Side-chain replacements in a minibinder against the Photobacterium attachment invasion locus protein

The starting design is a helical minibinder of 69 residues that rests its first and third helices against the attachment invasion locus protein of Photobacterium. All structures and outcomes described here come from computation, not from measurement.

Target sequence: MKKAQHIILAAIAAVTFSTSAIAGDHTLVASFAKTKLDSAPDDLNGFNLKYRYEGGSRLGFIASGTFTGSSHDSSYADMKNGKLVTIATTTYGYGSFSLGPVYRLNPVLSVYSTVGYAGYFISVEDKINNKTYIPRDEDMFSAGLGVQANVTNHLVVDAGYEYAPFGSDENAGTFTLGLGYRF

Starting binder sequence: SKYEAEVILTTAIIKVTVAMSSNSPEAIKEIKETLRELKKELEKDPDDNDEAILTIDVMLIMLDIVEAL

Structure prediction before any mutation:
């Protein structure tokens, strides 16, 4: 909770500070993100941030960043003591960065597409030997699309989807749903 | 001031987003209750607060969607 709030706030501050001198309309969107990674036992949860620039024409620019993750413990039952003993923790992580055009259909609706770079990792912490290793770590292009709705001149709702085809054994699909502010 | 309103709205967006991303039914329930209480207060003057009420309703709908996922 507190770490995520700090990361999102820092990102908002950095983008707001960098864009305050550029004329036009700027939109910053913070989103819930859920990634289905084929090898992961559960969905990865996390965040997506998007920045959009409108310079007066229907055609604009959008940048998108995603981070999701999930962790699982492996344990065995110690029947002598009646306790579960954690022997390893497996962490799945996914991240991406993408850019693309956004097109304003009308005062309310816009659509966008993005292309970018995505990666995932699998990390195993061996608690018996106090060692951490990464058995898988792959990178791939990603592609995404989505929609934005201006509920008011300032409040924005965003829904998006992003796909990264890492290989025959591994693909990632990420759904995002978020709220933004247009300033 | 306009700056103060922007900070308040942005803070609400951050808190709602963090709750949605938390994978915590308790956190989502807590923010929904807070939003409902705020909406009730704003409804005392609905003509002056119509945009704020709309914003809260959108936030509540999004929290419902995330709970269903």
């Amino acid at each position: 909770m507190k770490k995520a709030q700090h990361i999102i706030l820092a990102a908002i501050a950095a983008v707001t500070f960098s864009t305050s001198a550029i004329a036009g309309d700027h939109t910053l969107v913070a989103s819930f993100a859920k990634t289905k990674l084929d090898s992961a036992p559960d969905d990865l949860n996390g965040f997506n941030l998007k920045y959009r620039y409108e310079g007066g024409s229907r055609l604009g620019f959008i940048a998108s960043g995603t981070f999701t993750g999930s962790s699982h413990d492996s344990s065995y039952a110690d029947m002598k003591n009646g306790k579960l003993v954690t022997i390893a923790t497996t962490t799945y992580g996914y991240g991406s960065f993408s850019l693309g055009p956004v097109y304003r259909l009308n005062p309310v609706l816009s659509v966008y597409s993005t292309v970018g770079y995505a990666g995932y990792f699998i990390s195993v912490e061996d608690k018996i030997n106090n060692k951490t290793y990464i058995p898988r770590d792959e990178d791939m292009f990603s592609a995404g699309l989505g929609v934005q709705a201006n509920v008011t001149n300032h409040l924005v709702v965003d829904a998006g989807y992003e796909y990264a085809p890492f290989g025959s054994d591994e693909n990632a699909g990420t759904f995002t749903l978020g709220l933004g502010y247009r300033f | 001031s306009k700056y103060e309103a922007e900070v308040i709205l942005t803070t609400a967006i951050i808190k709602v987003t963090v709750a949605m991303s938390s994978n915590s039914p308790e956190a989502i329930k807590e923010i929904k209750e807070t939003l409902r209480e705020l909406k009730k207060e704003l409804e005392k003057d609905p003509d002056d607060n119509d945009e704020a009420i709309l914003t809260i309703d959108v936030m509540l709908i999004m929290l419902d969607i995330v709970e269903a996922l």

The binder's first helix crosses the target's strands, hydrogen bonding to Tyr181 and to the backbone of Ala30 and Gly46, and also meets the target's N-terminal helix. The third helix covers a hydrophobic surface that includes target Val151, Leu155, Val157, Leu177 and Leu179. Each round changes binder residues in the current lead and is compared with that lead.

Round 1. Ser21 to Val leaves the binder weaker by prediction. Ser21, late in the first helix, hydrogen bonds to the backbone of target Gly46. Valine cannot make this side-chain bond, and the variant has no reliable placement. The starting design may depend on that polar anchor, and it remains the lead.

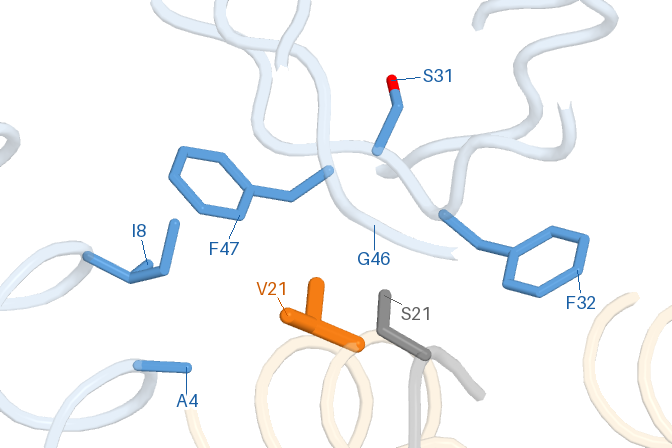
Ser21 to Val near target Phe32, Gly46 and Phe47, with the old side chain gray, the new one orange and target residues blue. The close-ups each come from a single predicted structure, whose polar contacts are dashed; some don't hold up in repeat predictions, and the text doesn't count them.

Round 2. Binding is evaluated for Asn23 to Phe, which hurts it in the prediction. Asn23 sits in the loop after the first helix, against target Asn45. A large aromatic ring plausibly suits this polar neighbor less well, although the variant's position is too uncertain to tell. It is not kept.

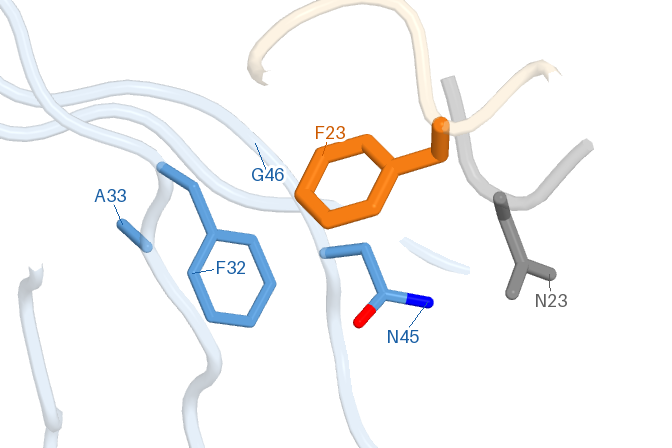
Asn23 to Phe, shown with target Phe32, Ala33, Asn45 and Gly46.

Round 3. With Thr17 to Val, the binder is expected to hold the target less firmly. Thr17, in the first helix, contacts target Ala30 and Ser31 and hydrogen bonds to the Ala30 backbone. Valine keeps the shape but lacks the hydroxyl, and no dependable arrangement emerges. The bond may matter in this sequence, which keeps Thr17.

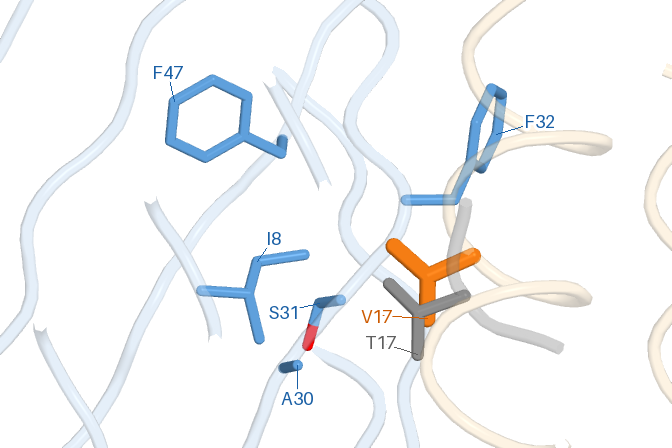
Thr17 to Val beside target Ala30, Ser31 and Phe32.

Round 4. Ala19 to Leu gives a weaker predicted binder. Ala19, in the first helix, has no persistent contact with the target, and the leucine variant cannot be placed with confidence. The contacts do not explain the loss, and the lead is unchanged.

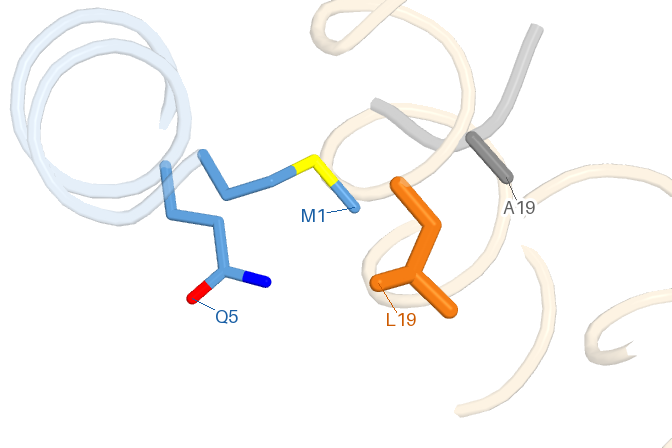
Ala19 to Leu, overlaid on the earlier design's pose, with target Met1 and Gln5.

Round 5. Thr17 to Val is evaluated together with Met62 to Leu, and the pair hurts modelled binding. Met62, in the third helix, spans target Val157, Leu177, Gly178 and Leu179, a surface that a shorter, branched leucine might cover less well. The variant's placement is unreliable, but Val17 alone has the same effect, so the leucine's share is unknown. Neither is kept.

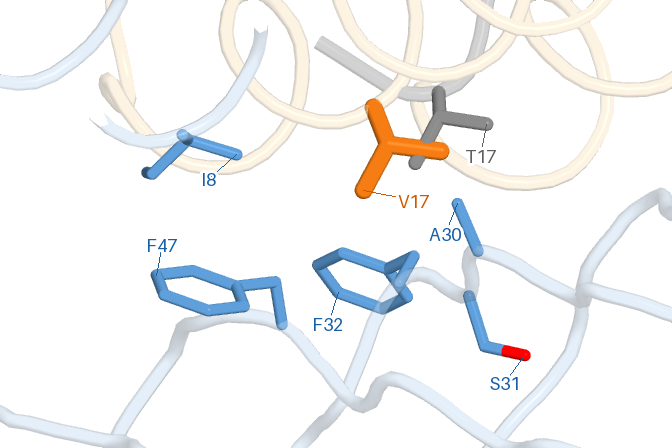
The Thr17 to Val replacement of this pair, with target Ala30, Ser31 and Phe32.

Round 6. With Val18 to Ala, the binder is predicted to hold the target more firmly. Val18, in the first helix, touches target Met1 and Gln5. Alanine retains only Gln5, and binder Ser22 also loses contact with Met1. A smaller side chain may fit more easily beside the target's N-terminal helix, and alanine favors helical structure more than valine does. This variant becomes the current lead.

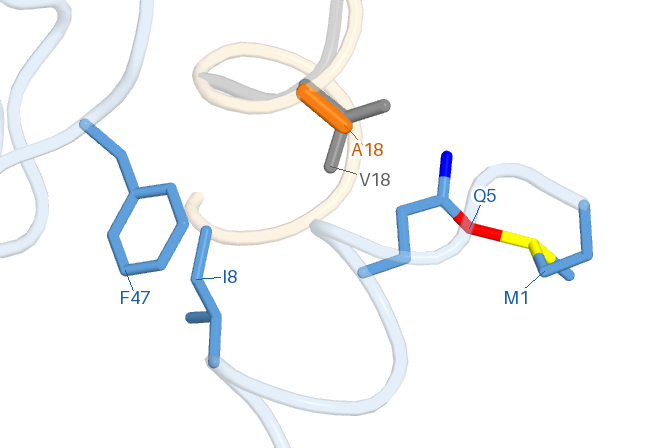
Val18 to Ala, shown with target Met1, Gln5 and Ile8.

Round 7. Glu6 to Gly with Val58 to Ile leaves the binder weaker in the model. Glu6, early in the first helix, lies against target Tyr181 and hydrogen bonds to it, whereas glycine only grazes it. In the third helix, Ile58 meets target Val151 just as valine does. Binder Thr10 and Ser21 gain contact with target Ile12 and Gly46, respectively, while binder Met62 loses target Val157. The missing hydrogen bond is a likely cause, though it is not isolated. Both replacements are dropped.

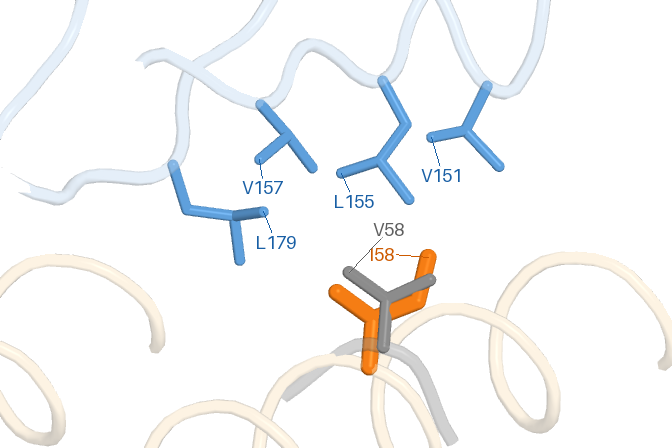
Val58 to Ile among target Val151, Leu155, Val157 and Leu179.

Round 8. Binding is evaluated for Ile14 to Gln with Lys15 to Thr, which greatly hurts it in the prediction. Both positions are in the first helix. Ile14 nestles among target Gln5, Ile8, Leu9 and Ile12, while Lys15 only brushes Gln5. The variant finds no settled position. A polar glutamine on this mostly hydrophobic patch is the likelier problem, but Thr15 may contribute. The lead stands.

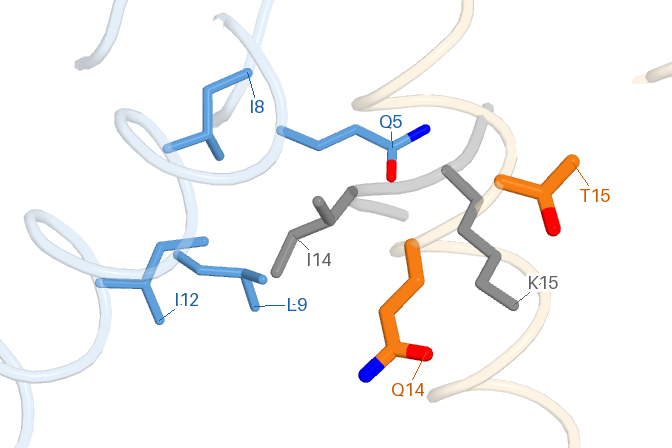
Ile14 to Gln and Lys15 to Thr, overlaid on the earlier design's pose, with target Gln5, Ile8, Leu9 and Ile12.

Round 9. With Ser22 to Asp and Thr55 to Val, the modelled hold on the target is far less firm. Ser22, at the end of the first helix, has no lasting target contact in the current lead, and Thr55, in the third, rests against target Leu155. The variant cannot be positioned reliably. The added charge or the lost hydroxyl could be responsible, and the contacts do not distinguish them. Neither replacement is kept.

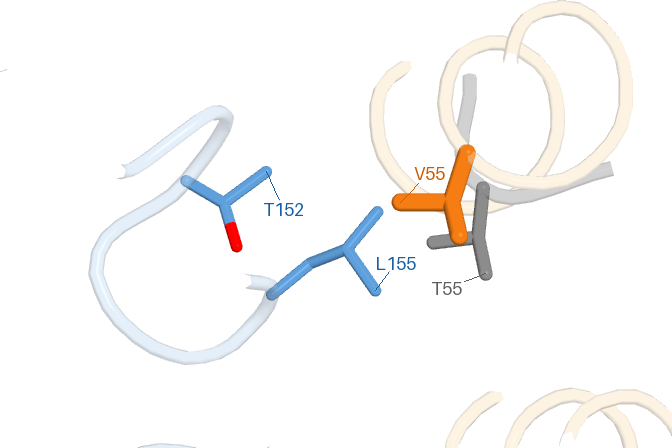
Thr55 to Val, overlaid on the earlier design's pose, with target Thr152 and Leu155.

Round 10. Ile14 to Thr with Leu54 to Val yields a much weaker predicted binder. Threonine is smaller and more polar than the isoleucine facing target Ile8, Leu9 and Ile12, and valine shortens a third-helix side chain that reaches target Val151. The binder's placement is again uncertain. Together with round 8, this suggests that position 14 needs a hydrophobic residue, although each test includes a second change. The pair is discarded.

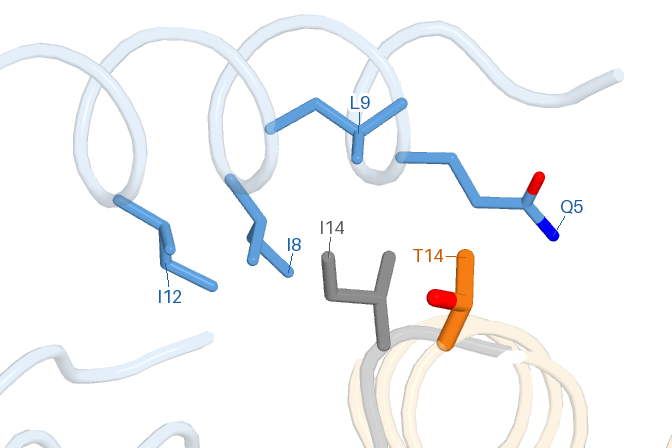
Ile14 to Thr, overlaid on the earlier design's pose, with target Gln5, Ile8, Leu9 and Ile12.

Round 11. Glu6 to His is evaluated with Met20 to Leu, and computed binding suffers greatly. In the lead's first helix, Glu6 hydrogen bonds to target Tyr181 and Met20 lies against target Phe32. No trustworthy arrangement is found for the variant. Histidine may not reproduce the glutamate's bond, and leucine lacks methionine's reach and flexibility, so either could account for the loss. The lead is retained.

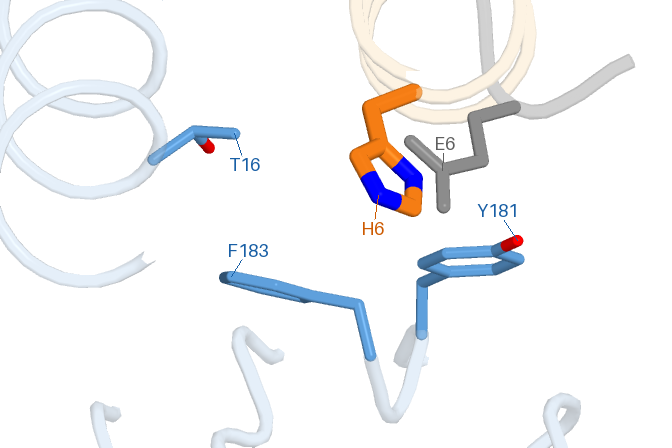
Glu6 to His, shown with target Thr16, Tyr181 and Phe183.

Round 12. With Lys15 to Gln and Thr55 to Ser, the binder is expected to hold the target more firmly. Gln15 gives up the lysine's marginal contact with target Gln5, and Ser55 only skims target Thr152 and Leu155, where threonine rests on Leu155. Binder Ile13 gains target Leu155 and Tyr181, while binder Ile14 and Asn23 lose target Gln5 and Asn45, respectively. The smaller serine may let the first helix settle onto the strands, but neither replacement can be credited alone. Both enter the lead.

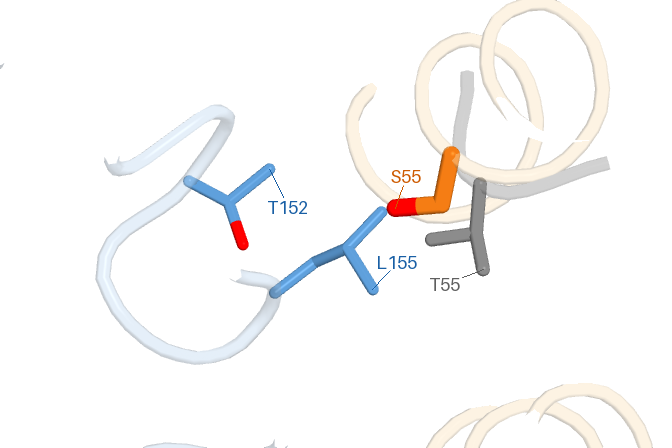
Thr55 to Ser beside target Thr152 and Leu155.

Round 13. Thr17 to Val with Lys39 to Arg leaves the binder stronger by prediction. Val17 gives up the hydrogen bond to target Ala30, keeps contact with Ala30 and Ser31, and adds the hydrophobic Leu179. Position 39, in the second helix, has no persistent target contact with either side chain. The same valine scores worse in rounds 3 and 5, so the intervening changes may allow nonpolar packing to substitute for the bond, though Arg39 could also play a part. Both are carried forward.

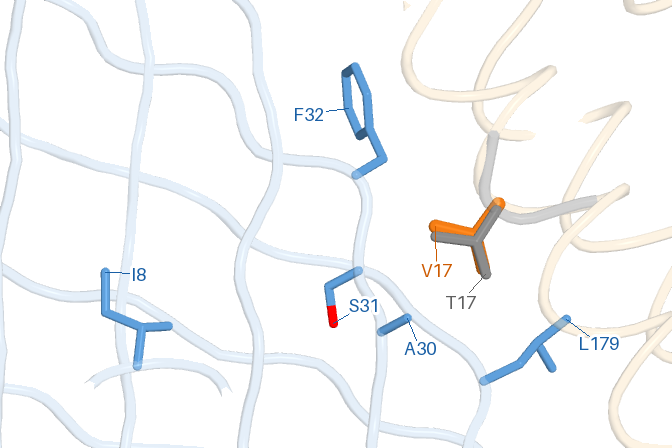
Thr17 to Val, shown with target Ala30, Ser31, Phe32 and Leu179.

Round 14. Binding is evaluated for Ile8 to Leu, which neither helps nor hurts it appreciably in the prediction. Neither side chain at this first-helix position of the binder steadily touches the target, consistent with a neutral exchange of similar hydrophobic residues. The lead keeps Ile8.

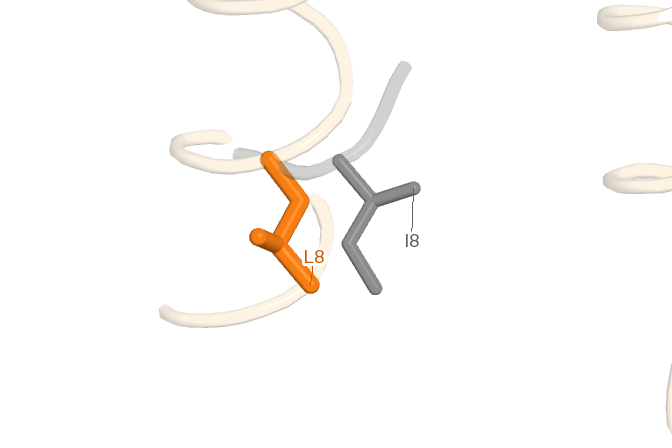
Ile8 to Leu on the binder, with no target residue close enough to be drawn.

Round 15. With Thr10 to Ile and Ser21 to Val, the modelled hold on the target is firmer. Ile10, in the first helix, keeps threonine's contact with target Tyr181 and offers the ring a more hydrophobic surface. Val21 trades the hydrogen bond to target Gly46 for contact with target Phe32 and Phe47, and binder Met20 gains target Leu177. Given round 1, Val21 probably depends on the changes made since or on Ile10. The pair becomes part of the lead.

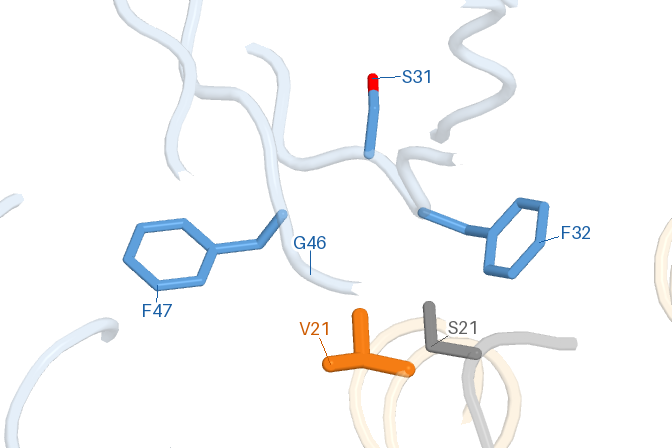
Ser21 to Val among target Ser31, Phe32, Gly46 and Phe47.

Round 16. Met62 to Phe with Ile65 to Phe leaves a far weaker predicted binder. These third-helix rings keep the existing contacts, Phe62 with target Val157, Leu177, Gly178 and Leu179, and Phe65 with Leu177. Binder Val58 gains target Leu155, but binder Ile13, Val17 and Met20 lose target Tyr181, Leu179 and Leu177, respectively. The added bulk may prop the first helix away from the strands. Neither is kept.

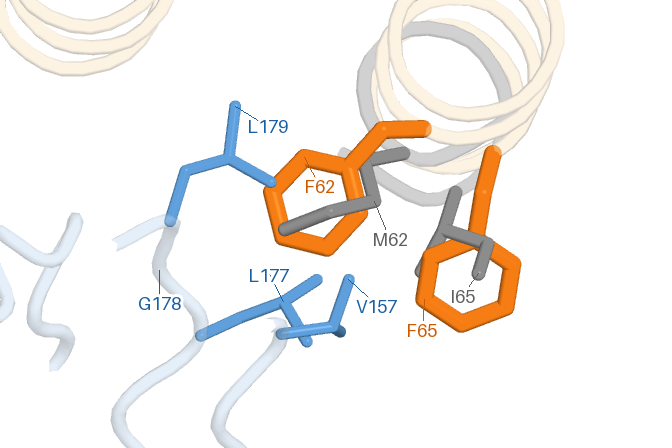
Met62 to Phe and Ile65 to Phe over target Val157, Leu177, Gly178 and Leu179.

The best design overall comes from round 15 and carries Ile10, Gln15, Val17, Ala18, Val21, Arg39 and Ser55. Its predicted binding is far better than that of the starting design, and its interface is modelled with confidence.

Final binder sequence: SKYEAEVILITAIIQVVAAMVSNSPEAIKEIKETLRELRKELEKDPDDNDEAILSIDVMLIMLDIVEAL

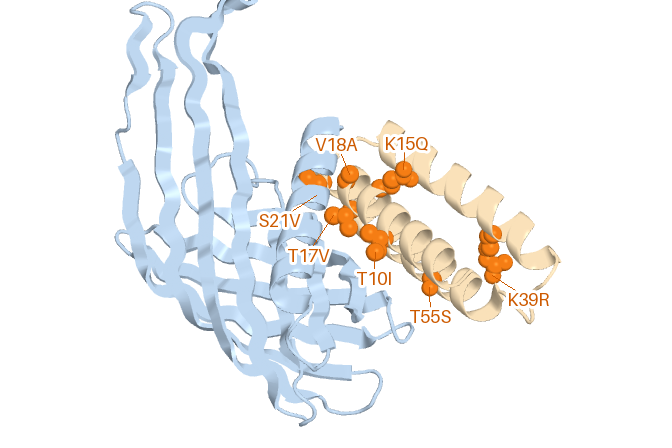
The final complex, with the target pale blue, the binder pale orange and side chains that differ from the start as orange spheres.

Against this target, the predictions favor a broad hydrophobic face of mostly aliphatic side chains. On the binder's first helix, Ile10, Ile13, Val17, Met20 and Val21 cover the strands from target Tyr181 and Leu179 across to Phe32 and Phe47. On the third, Leu54, Val58, Met59, Met62 and Ile65 cover target Val151, Leu155, Val157, Leu177 and Leu179, while Val66 and the nearby Leu69 meet target Phe32. The favored designs also keep Glu6 hydrogen bonded to target Tyr181 and a hydrophobic Ile14 against the target's N-terminal helix, with small residues at binder positions 18 and 55.

The predictions disfavor polar residues at binder position 14, loss of Glu6 and paired aromatic rings at 62 and 65, although all of this evidence comes from double replacements. Leu19 and Phe23 each lower predicted binding alone. Valine at 17 or 21 is favored only alongside other changes, so exchanging a hydrogen bond for hydrophobic contact appears to pay only when the surrounding interface supports it.